The target was ubiquitin-fold modifier-conjugating enzyme 1 from Dictyostelium discoideum.

Target sequence: MDNHTKQTVQQIPLLTVKAGPRDGDKWIDRLKEEYQALIKYVEINKKADNDWFNIESNPLGTRWQGKCWYIYNFKKYEFDLEFDMPVTYPETAPEIAIPELDGKTEKMYRGGKICLTIHFKPLWSRNVPHFGIAHALALGLAPWLAAEVPHLVDNGIIKHKEDK

Starting minibinder: NADIRYYERLLKKFQRLRRKYIRAAKKDNGGAKMKAEESAMEMSTLINLIKNLLVLWRADAAQ

Predicted structure:
């Protein structure tokens, strides 16, 4: 993880409510924390001129979808992303999927679920319940894009959407 | 509620900025246009997150 990402992650608010999608009012309290952390993370990225994702949820906060971007060789590569909140959340981190890349990289499980480094799961577990969706994006998806998008582009597996 | 008022003010701020970026994108071309469009999209992300947070807080106040 580079120092820029490390500094950004340290500014993301830590969450406190240990609740998953089946926990009623406690889940609503957790969702408030999730939105606050995401708002702060997006503001930090905007200030650093590094906006790289958009995300939204269904009303119950159980299904999330959006877009992410990575700039490589002066071209912006865009991907749709999605994930469901696991029943055991926050004990289990969300499994972020990029369905359009399914089958195109070994760093991916079935259905386009990104395969993170062996260090992620222990890091997440040690920080339960303090890590949330913003942390899964910053510590999971962002480093995955940085490692994989250059490989996919250089090997001709993906092409820039706008070759105009 | 002080938190609700804070985020309501923040929402209005980002809505104004989004409108400014949209107008700037219409007047510019090339790289300046693209940067303005990206800034407007970034404001839309913040606006939507804040709206969702406010919905949850207002639902609590109603109960």
């Amino acid at each position: 993880m580079d120092n820029h990402t490390k500094q950004t992650v340290q500014q993301i608010p830590l969450l406190t409510v240990k609740a998953g999608p089946r926990d009623g009012d406690k889940w609503i309290d957790r969702l408030k924390e999730e939105y606050q952390a995401l708002i702060k993370y997006v503001e930090i990225n905007k200030k650093a001129d590094n906006d790289w994702f958009n995300i939204e949820s269904n009303p119950l906060g159980t299904r999330w979808q959006g877009k992410c971007w990575y700039i490589y060789n002066f071209k912006k590569y865009e991907f749709d992303l999605e994930f469901d909140m696991p029943v055991t959340y926050p004990e289990t981190a969300p499994e972020i999927a990029i369905p359009e890349l399914d089958g195109k990289t070994e760093k991916m499980y079935r259905g386009g679920k990104i395969c993170l480094t062996i260090h992620f799961k222990p890091l997440w577990s040690r920080n339960v319940p303090h890590f949330g969706i913003a942390h899964a994006l910053a510590l999971g998806l962002a480093p995955w894009l940085a490692a994989e998008v250059p490989h996919l582009v250089d090997n001709g597996i993906i092409k820039h959407k706008e070759d105009k | 509620n002080a938190d609700i008022r804070y985020y309501e003010r923040l929402l209005k701020k980002f809505q104004r900025l989004r409108r400014k970026y949209i107008r700037a994108a219409k007047k510019d071309n090339g790289g300046a246009k693209m940067k303005a469009e990206e800034s407007a999209m970034e404001m839309s992300t913040l606006i939507n997150l804040i709206k969702n947070l406010l919905v949850l807080w207002r639902a609590d106040a109603a109960q």

All structures and effects on binding described here were computed, and none was tested by experiment.

Round 1 made Phe14His + Met41Arg + Asn52Tyr in the starting binder, the initial template (the best design so far). The original residues rested against target Glu43, Trp69 and Tyr35, respectively. The variant's predicted affinity trailed far behind the template's. Tyr52 kept target Tyr35 and reached Asn58 and Pro59, but His14 and Arg41 found no steady partner, and binder Leu56 left Tyr35. The lost packing may have outweighed the gain.

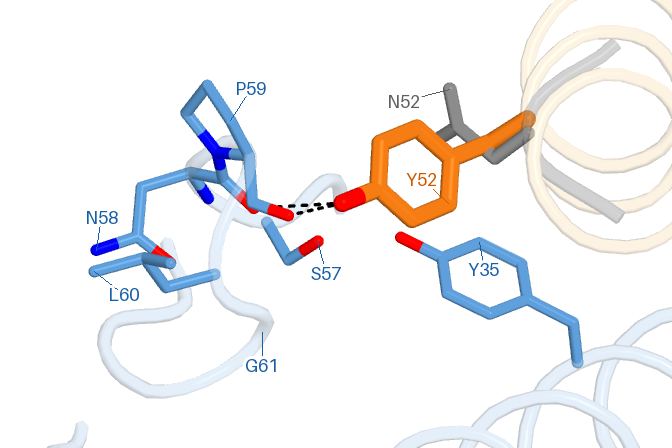
Asn52Tyr near target Tyr35, Asn58 and Pro59, with the old side chain gray, the new one orange and target residues blue. These views use one predicted model apiece and draw its polar contacts as dashes; some don't hold up in repeat predictions, and the text doesn't count them.

Round 2 tried Tyr7Phe + Leu49Ile + Leu53Tyr. Tyr7 grazed target Gln36 and Ile39, while both leucines lay against the target helix around Tyr35. Under these mutations, predicted affinity went down sharply. The binder could not be placed reliably, so no new contacts could be read. A branched residue at 49 or a bulky ring at 53 may have fitted that helix poorly.

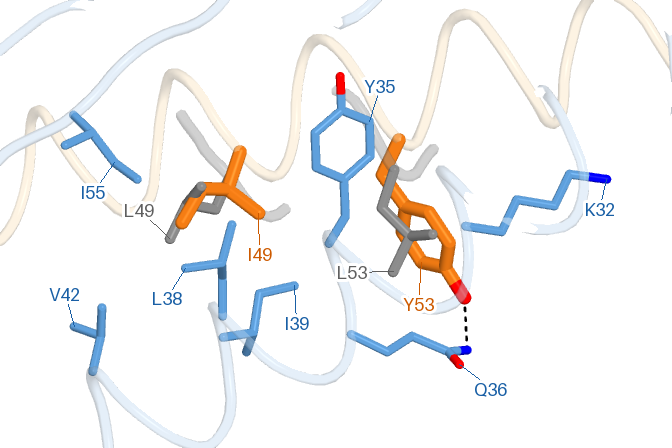
Leu49Ile + Leu53Tyr beside target Lys32, Tyr35, Leu38 and Ile39.

Round 3 introduced Asp3Glu + Glu38Asn + Ile50Thr. Asp3 had no steady contact, Glu38 formed a salt bridge with target Lys76, and Ile50 leaned on target Ile39. According to the structural model, the mutations greatly increased binding, and the variant became the template. Asn38 hydrogen-bonded to target Lys76 and packed against both it and Trp69, perhaps because a neutral amide suited the aromatic neighbor better. Glu3 still lacked a partner, and Thr50 only brushed Ile39.

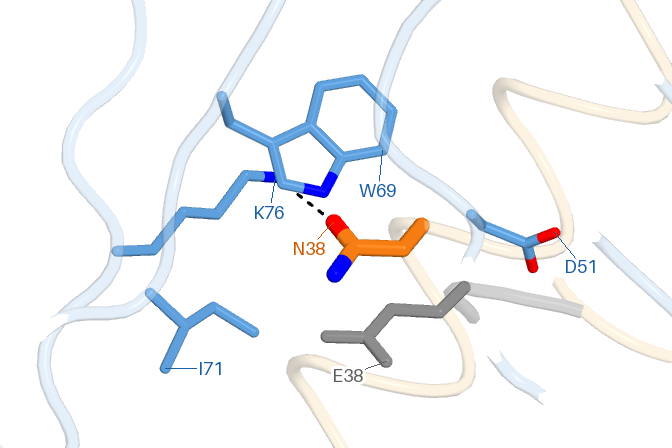
Glu38Asn with target Trp69 and Lys76.

Round 4 tested Leu46Ile + Leu56Glu + Trp57Tyr. Leu46 touched target Ile39 and Val42, Leu56 sat among target Ile28, Leu31, Lys32 and Tyr35, and Trp57 covered target Lys32 and Gln36. The modeled interface became much weaker. Ile46 and Tyr57 retained their partners, but Glu56 lost Leu31 and Tyr35. Placing a charge on this largely nonpolar patch was a likely cost.

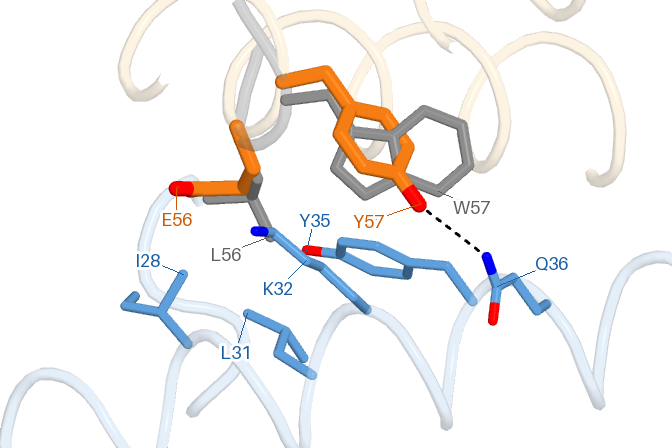
Leu56Glu + Trp57Tyr against target Ile28, Leu31, Lys32, Tyr35 and Gln36.

Round 5 made Thr45Gly + Leu46Gly + Asn48Ser. Thr45 and Asn48 hydrogen-bonded to the target strand running from Asn54 to Ser57, and Leu46 met target Ile39 and Val42. With these mutations, the binder was predicted to hold the target more firmly, and all three were carried forward. The smaller residues made little or no contact, so their own interactions did not explain the gain. Binder Tyr7 and Phe14 now packed against target Ile39, suggesting that less bulk let the binder's first helix settle closer.

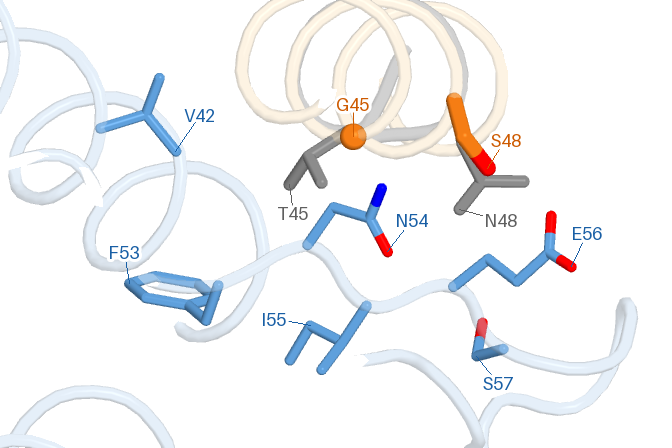
Thr45Gly + Asn48Ser along target Asn54, Ile55, Glu56 and Ser57.

Round 6 tried Met41Arg + Asn52Lys. Met41 lay over target Lys67 and Trp69, and Asn52 hydrogen-bonded to target Tyr35 and Ser57. The prediction was that this pair would compromise binding. Arg41 formed a salt bridge with target Glu78 but approached the positive Lys76, while Lys52 bonded to the target backbone at Ser57 and no longer to Tyr35. Charge repulsion or a poorer fit at 52 could have been responsible.

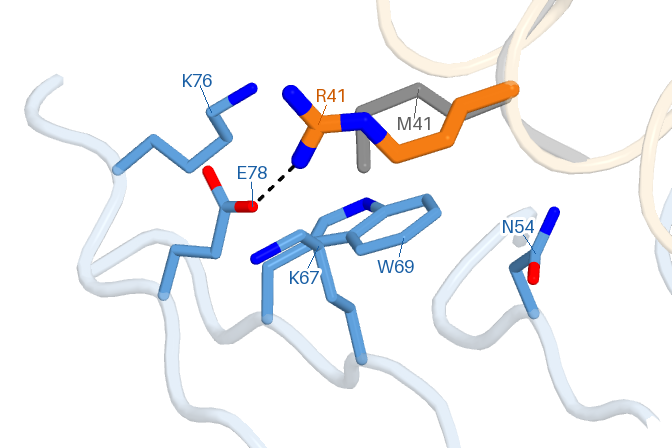
Met41Arg among target Lys67, Trp69, Lys76 and Glu78.

Round 7 combined Leu17Gln + Met34Tyr + Asn52Leu. Leu17 had no steady partner, Met34 touched target Ile71 and Lys76, and Asn52 linked target Tyr35 and Ser57. The computed affinity fell short of the template's. Gln17 stayed free, and Tyr34 traded target Ile71 for His160 and Glu162. Leu52 still met Tyr35 but could not make the amide's hydrogen bonds, a plausible source of the loss.

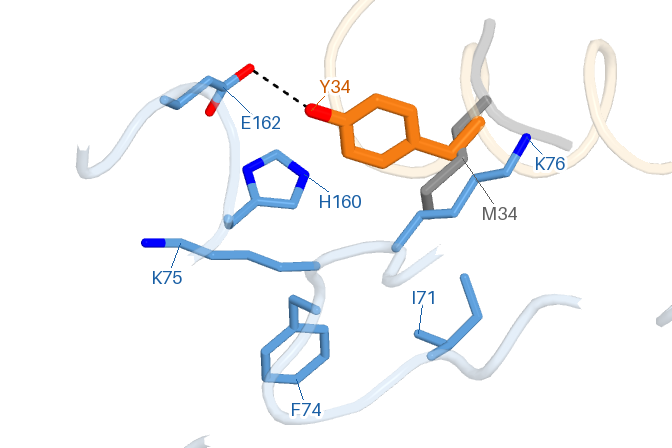
Met34Tyr near target Ile71, Lys76, His160 and Glu162.

Round 8 tested Leu17Glu + Met41Phe + Leu53Ser. Leu17 was free, Met41 covered target Lys67 and Trp69, and Leu53 spanned target Lys32, Tyr35, Gln36 and Ile39. Predicted affinity held about steady, and the template was retained. Glu17 found no partner, Phe41 preserved the methionine's contacts, and Ser53 kept only Tyr35. Either Leu53 was dispensable or gains elsewhere, such as a salt bridge from binder Lys13 to target Glu43, compensated.

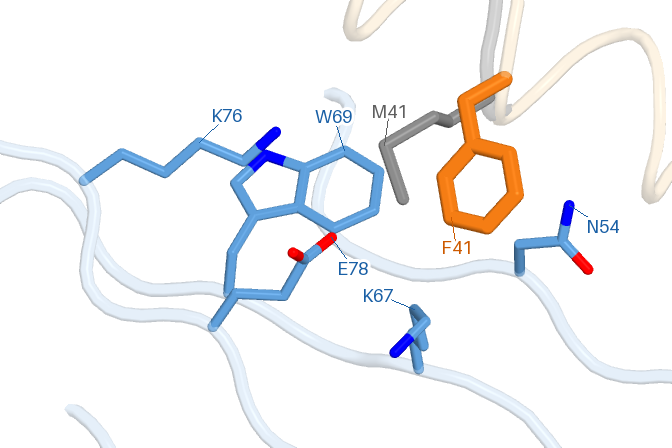
Met41Phe beside target Asn54, Lys67 and Trp69.

Round 9 introduced Met34Trp + Asn38Val + Leu49Trp. Met34 touched target Ile71 and Lys76, Asn38 bonded to the same lysine, and Leu49 nestled among target Tyr35, Leu38, Ile39 and Trp64. In the structural model, the mutations decreased binding. Trp34 kept its partners, Val38 lost the hydrogen bond, and Trp49 left Trp64 while reaching target Val42, Phe53 and Ile55. The missing bond or an oversized ring at 49 may have outweighed the wider contact.

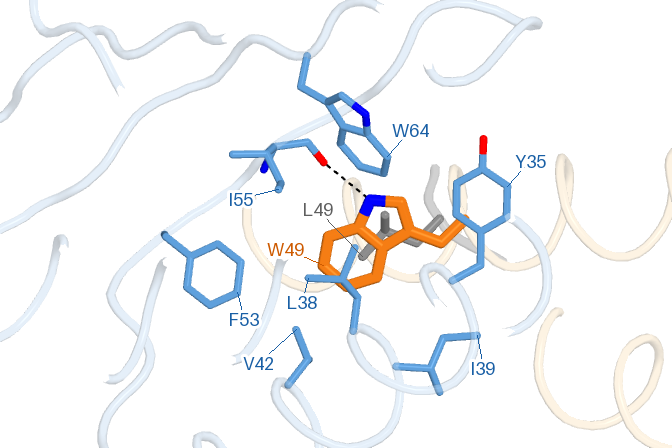
Leu49Trp among target Tyr35, Leu38, Phe53, Ile55 and Trp64.

Round 10 made Leu10Asn + Leu53Thr. Leu10 rested on target Glu43, and Leu53 lay along the target helix from Lys32 to Ile39. The modeled interface became neither clearly stronger nor weaker, leaving the template in place. Asn10 only skimmed the target, and Thr53 kept just Tyr35. As with serine, a small residue at 53 seemed tolerable, again alongside a salt bridge from binder Lys13 to target Glu43.

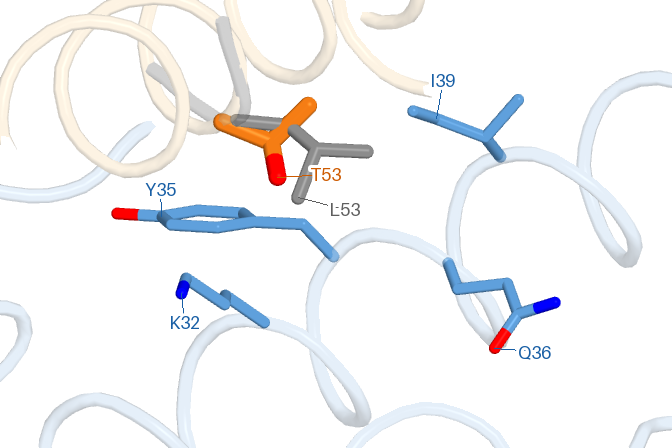
Leu53Thr facing target Lys32, Tyr35, Gln36 and Ile39.

Round 11 tried Tyr7Ser + Asn38Trp + Glu42Leu. Tyr7 touched target Ile39, Asn38 met target Trp69 and Lys76, and Glu42 lay by target Val42 and the like-charged Asp51. The binder was predicted to hold the target far less firmly. Ser7 lost contact, Trp38 spread to target Lys67 and Glu78 without bonding to Lys76, and Leu42 reached target Phe53. Binder Met34 also lost its packing, which suggested crowding by the tryptophan.

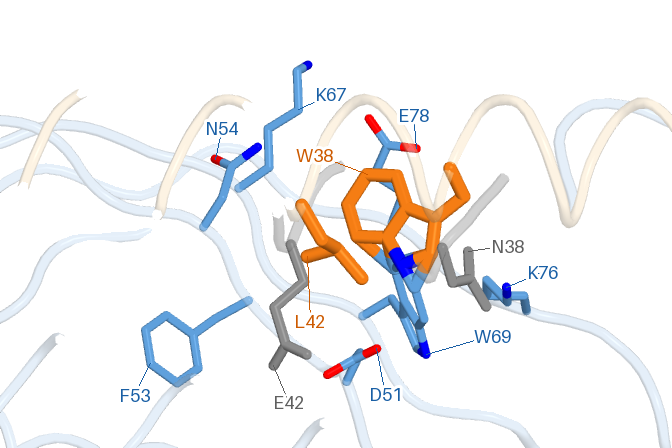
Asn38Trp + Glu42Leu near target Asp51, Phe53, Trp69 and Lys76.

Round 12 tested Leu10Tyr + Leu17Trp + Asp60His. Leu10 touched target Glu43, Leu17 was free, and Asp60 formed a salt bridge with target Lys32. Modeling suggested that binding would be essentially untouched, and the template stayed. Tyr10 hydrogen-bonded to Glu43 and Trp17 reached target Lys46, but His60 gave up the salt bridge. These changes may have canceled out.

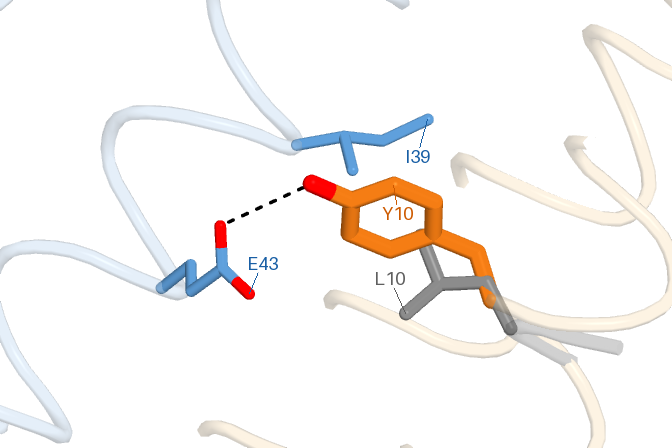
Leu10Tyr with target Ile39 and Glu43.

Round 13 combined Leu17Asp + Gly45Ser + Leu49Met. Leu17 lacked a partner, Gly45 grazed target Asn54 and Ile55, and Leu49 occupied the target's Tyr35, Leu38, Ile39 and Trp64 pocket. The predicted affinity roughly equaled that of the template, which was kept. Asp17 stayed free, Ser45 bonded to the target backbone at Ile55, and Met49 retained all the leucine's partners. The flexible, nonpolar methionine appeared to be an adequate substitute.

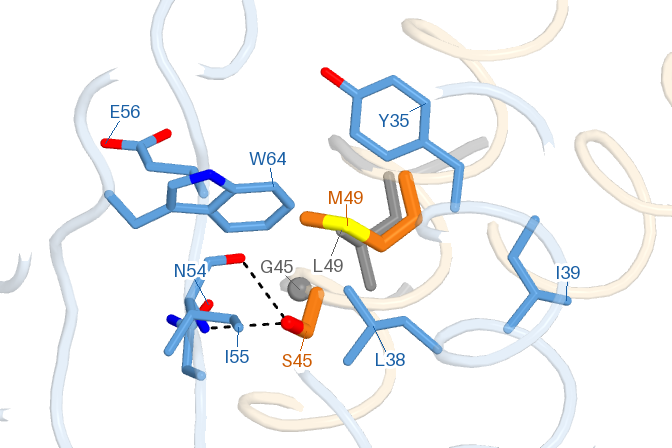
Gly45Ser + Leu49Met beside target Tyr35, Asn54, Ile55 and Trp64.

Round 14 introduced Met41Arg + Glu42Leu + Gly45Ser. Met41 covered target Lys67 and Trp69, Glu42 sat by target Val42 and Asp51, and Gly45 skimmed the target strand. According to the model, binding was largely unaffected, so the template stood. Leu42 packed more widely, and Ser45 again bonded to target Ile55. Arg41 paired with target Glu78 but lay near Lys67 and Lys76, whose repulsion may have offset those gains.

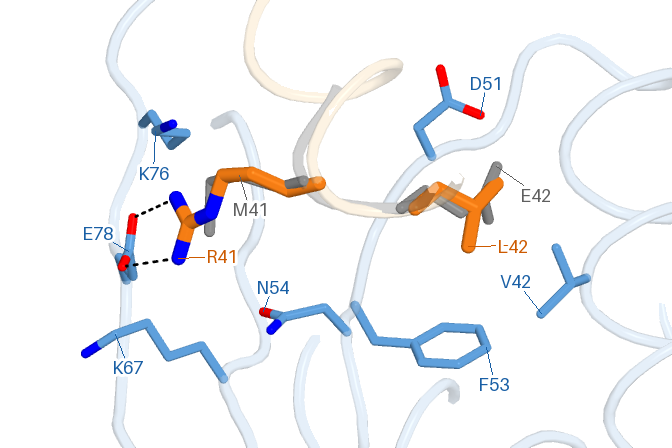
Met41Arg + Glu42Leu among target Asp51, Phe53, Lys67, Lys76 and Glu78.

Round 15 made Tyr7Val + Leu10Asn + Leu49Met. Tyr7 and Leu10 touched target Ile39 and Glu43, respectively, and Leu49 filled the pocket by target Trp64. Under these mutations, computed affinity went down. Val7 lost contact, Asn10 made very little, and Met49 missed Ile39 and Trp64. Because Asn10 and Met49 had each appeared in a neutral round, removing the tyrosine was the likeliest cause, though a combined effect remained possible.

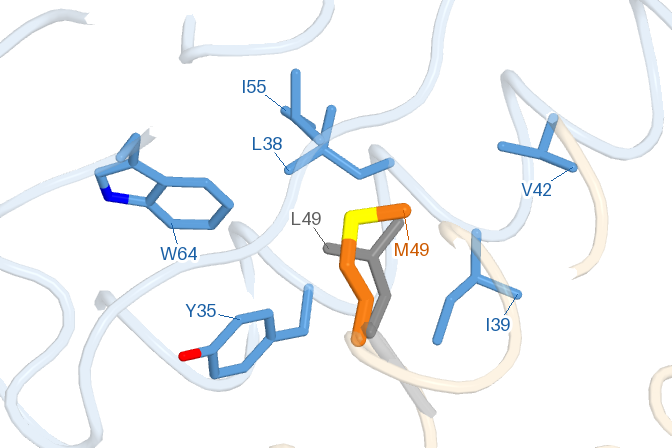
Leu49Met near target Tyr35, Leu38, Ile39, Ile55 and Trp64.

Round 16 tried Leu17Met + Glu42Leu. Leu17 had no steady contact, and Glu42 lay against target Val42 and Asp51. The modeled interface became slightly stronger, making this variant the template. Met17 reached target Lys46, and Leu42 fitted among target Val42, Asn45, Lys46, Asp51 and Phe53. Added packing and removal of a negative charge beside Asp51 probably helped, although neither mutation was tested alone.

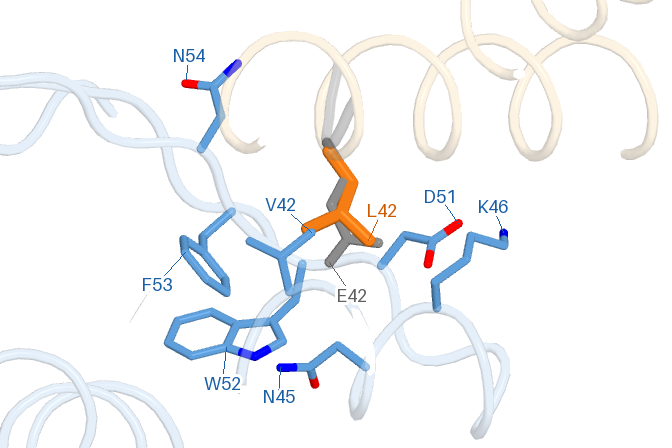
Glu42Leu among target Val42, Asn45, Lys46, Asp51 and Phe53.

Round 17 tested Asp28Ala + Asp60Glu. Asp28 sat in a binder loop with no steady target contact, and Asp60 paired with target Lys32. The binder was predicted to hold the target about as firmly, and the template was unchanged. Ala28 remained free and Glu60 preserved the salt bridge, suggesting that either acid could serve there.

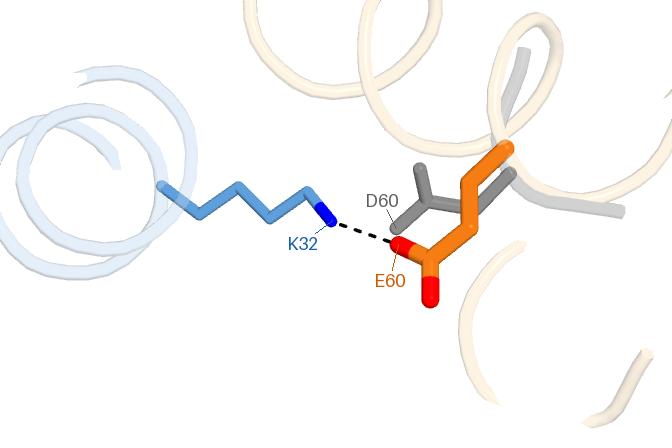
Asp60Glu opposite target Lys32.

Round 18 combined Leu49Phe + Asn52Phe + Leu56Phe. All three original residues touched target Tyr35, with Leu49 also reaching target Trp64 and Asn52 bonding to target Ser57. The prediction was that binding would be severely compromised. Phe49 lost Trp64, Phe52 made no hydrogen bonds, and Phe56 lost Tyr35. Three added rings were probably too bulky to fit around that tyrosine.

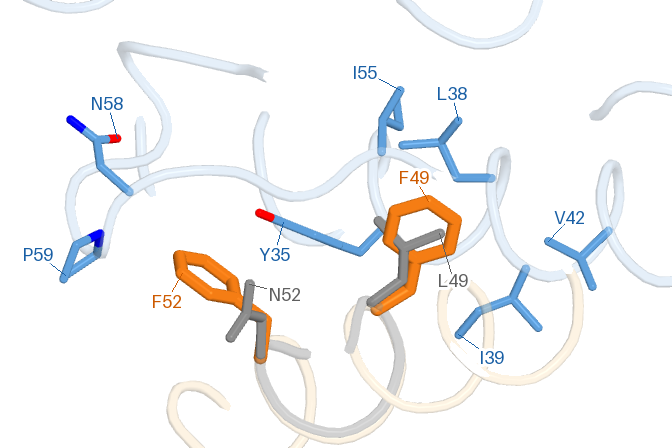
Leu49Phe + Asn52Phe beside target Tyr35, Leu38, Ile55 and Pro59.

The best design came from round 16 and was predicted to bind far better than the start. It carried Asp3Glu + Leu17Met + Glu38Asn + Glu42Leu + Thr45Gly + Leu46Gly + Asn48Ser + Ile50Thr, and its interface was modeled with confidence.

Best sequence: NAEIRYYERLLKKFQRMRRKYIRAAKKDNGGAKMKAENSAMLMSGGISLTKNLLVLWRADAAQ

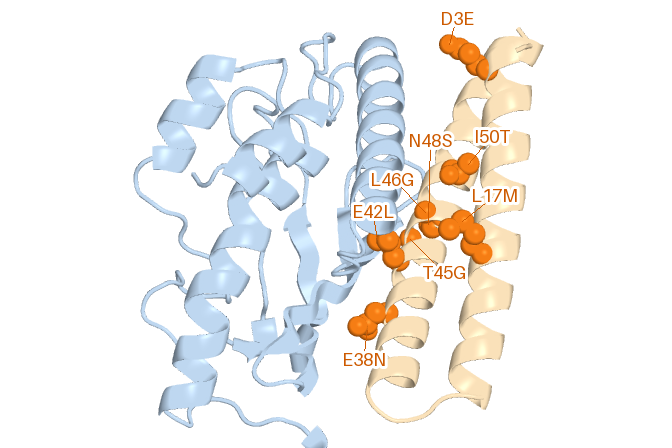
The whole final complex, with the target pale blue, the binder pale orange and side chains that differ from the start as orange spheres.

Because mutations always came in groups, the preferences at single positions were inferences. Around target Tyr35, the predictions favored leucine at binder positions 49 and 56 and a hydrogen-bonding asparagine at 52. Elsewhere on the same binder helix, they favored a small neutral amide at 38 beside target Trp69 and Lys76, small residues at 45, 46 and 48, and, more weakly, leucine at 42 beside target Asp51. On the binder's first helix, they favored keeping Tyr7 and Phe14 against target Ile39. Binder position 41 accepted methionine or phenylalanine, 53 tolerated small polar residues, and 10, 17 and 60 were permissive. The predictions argued against aromatic bulk at 38, 49, 52 and 56, a negative charge at 56, a small residue at 7 and, less clearly, arginine at 41 near the target's lysines.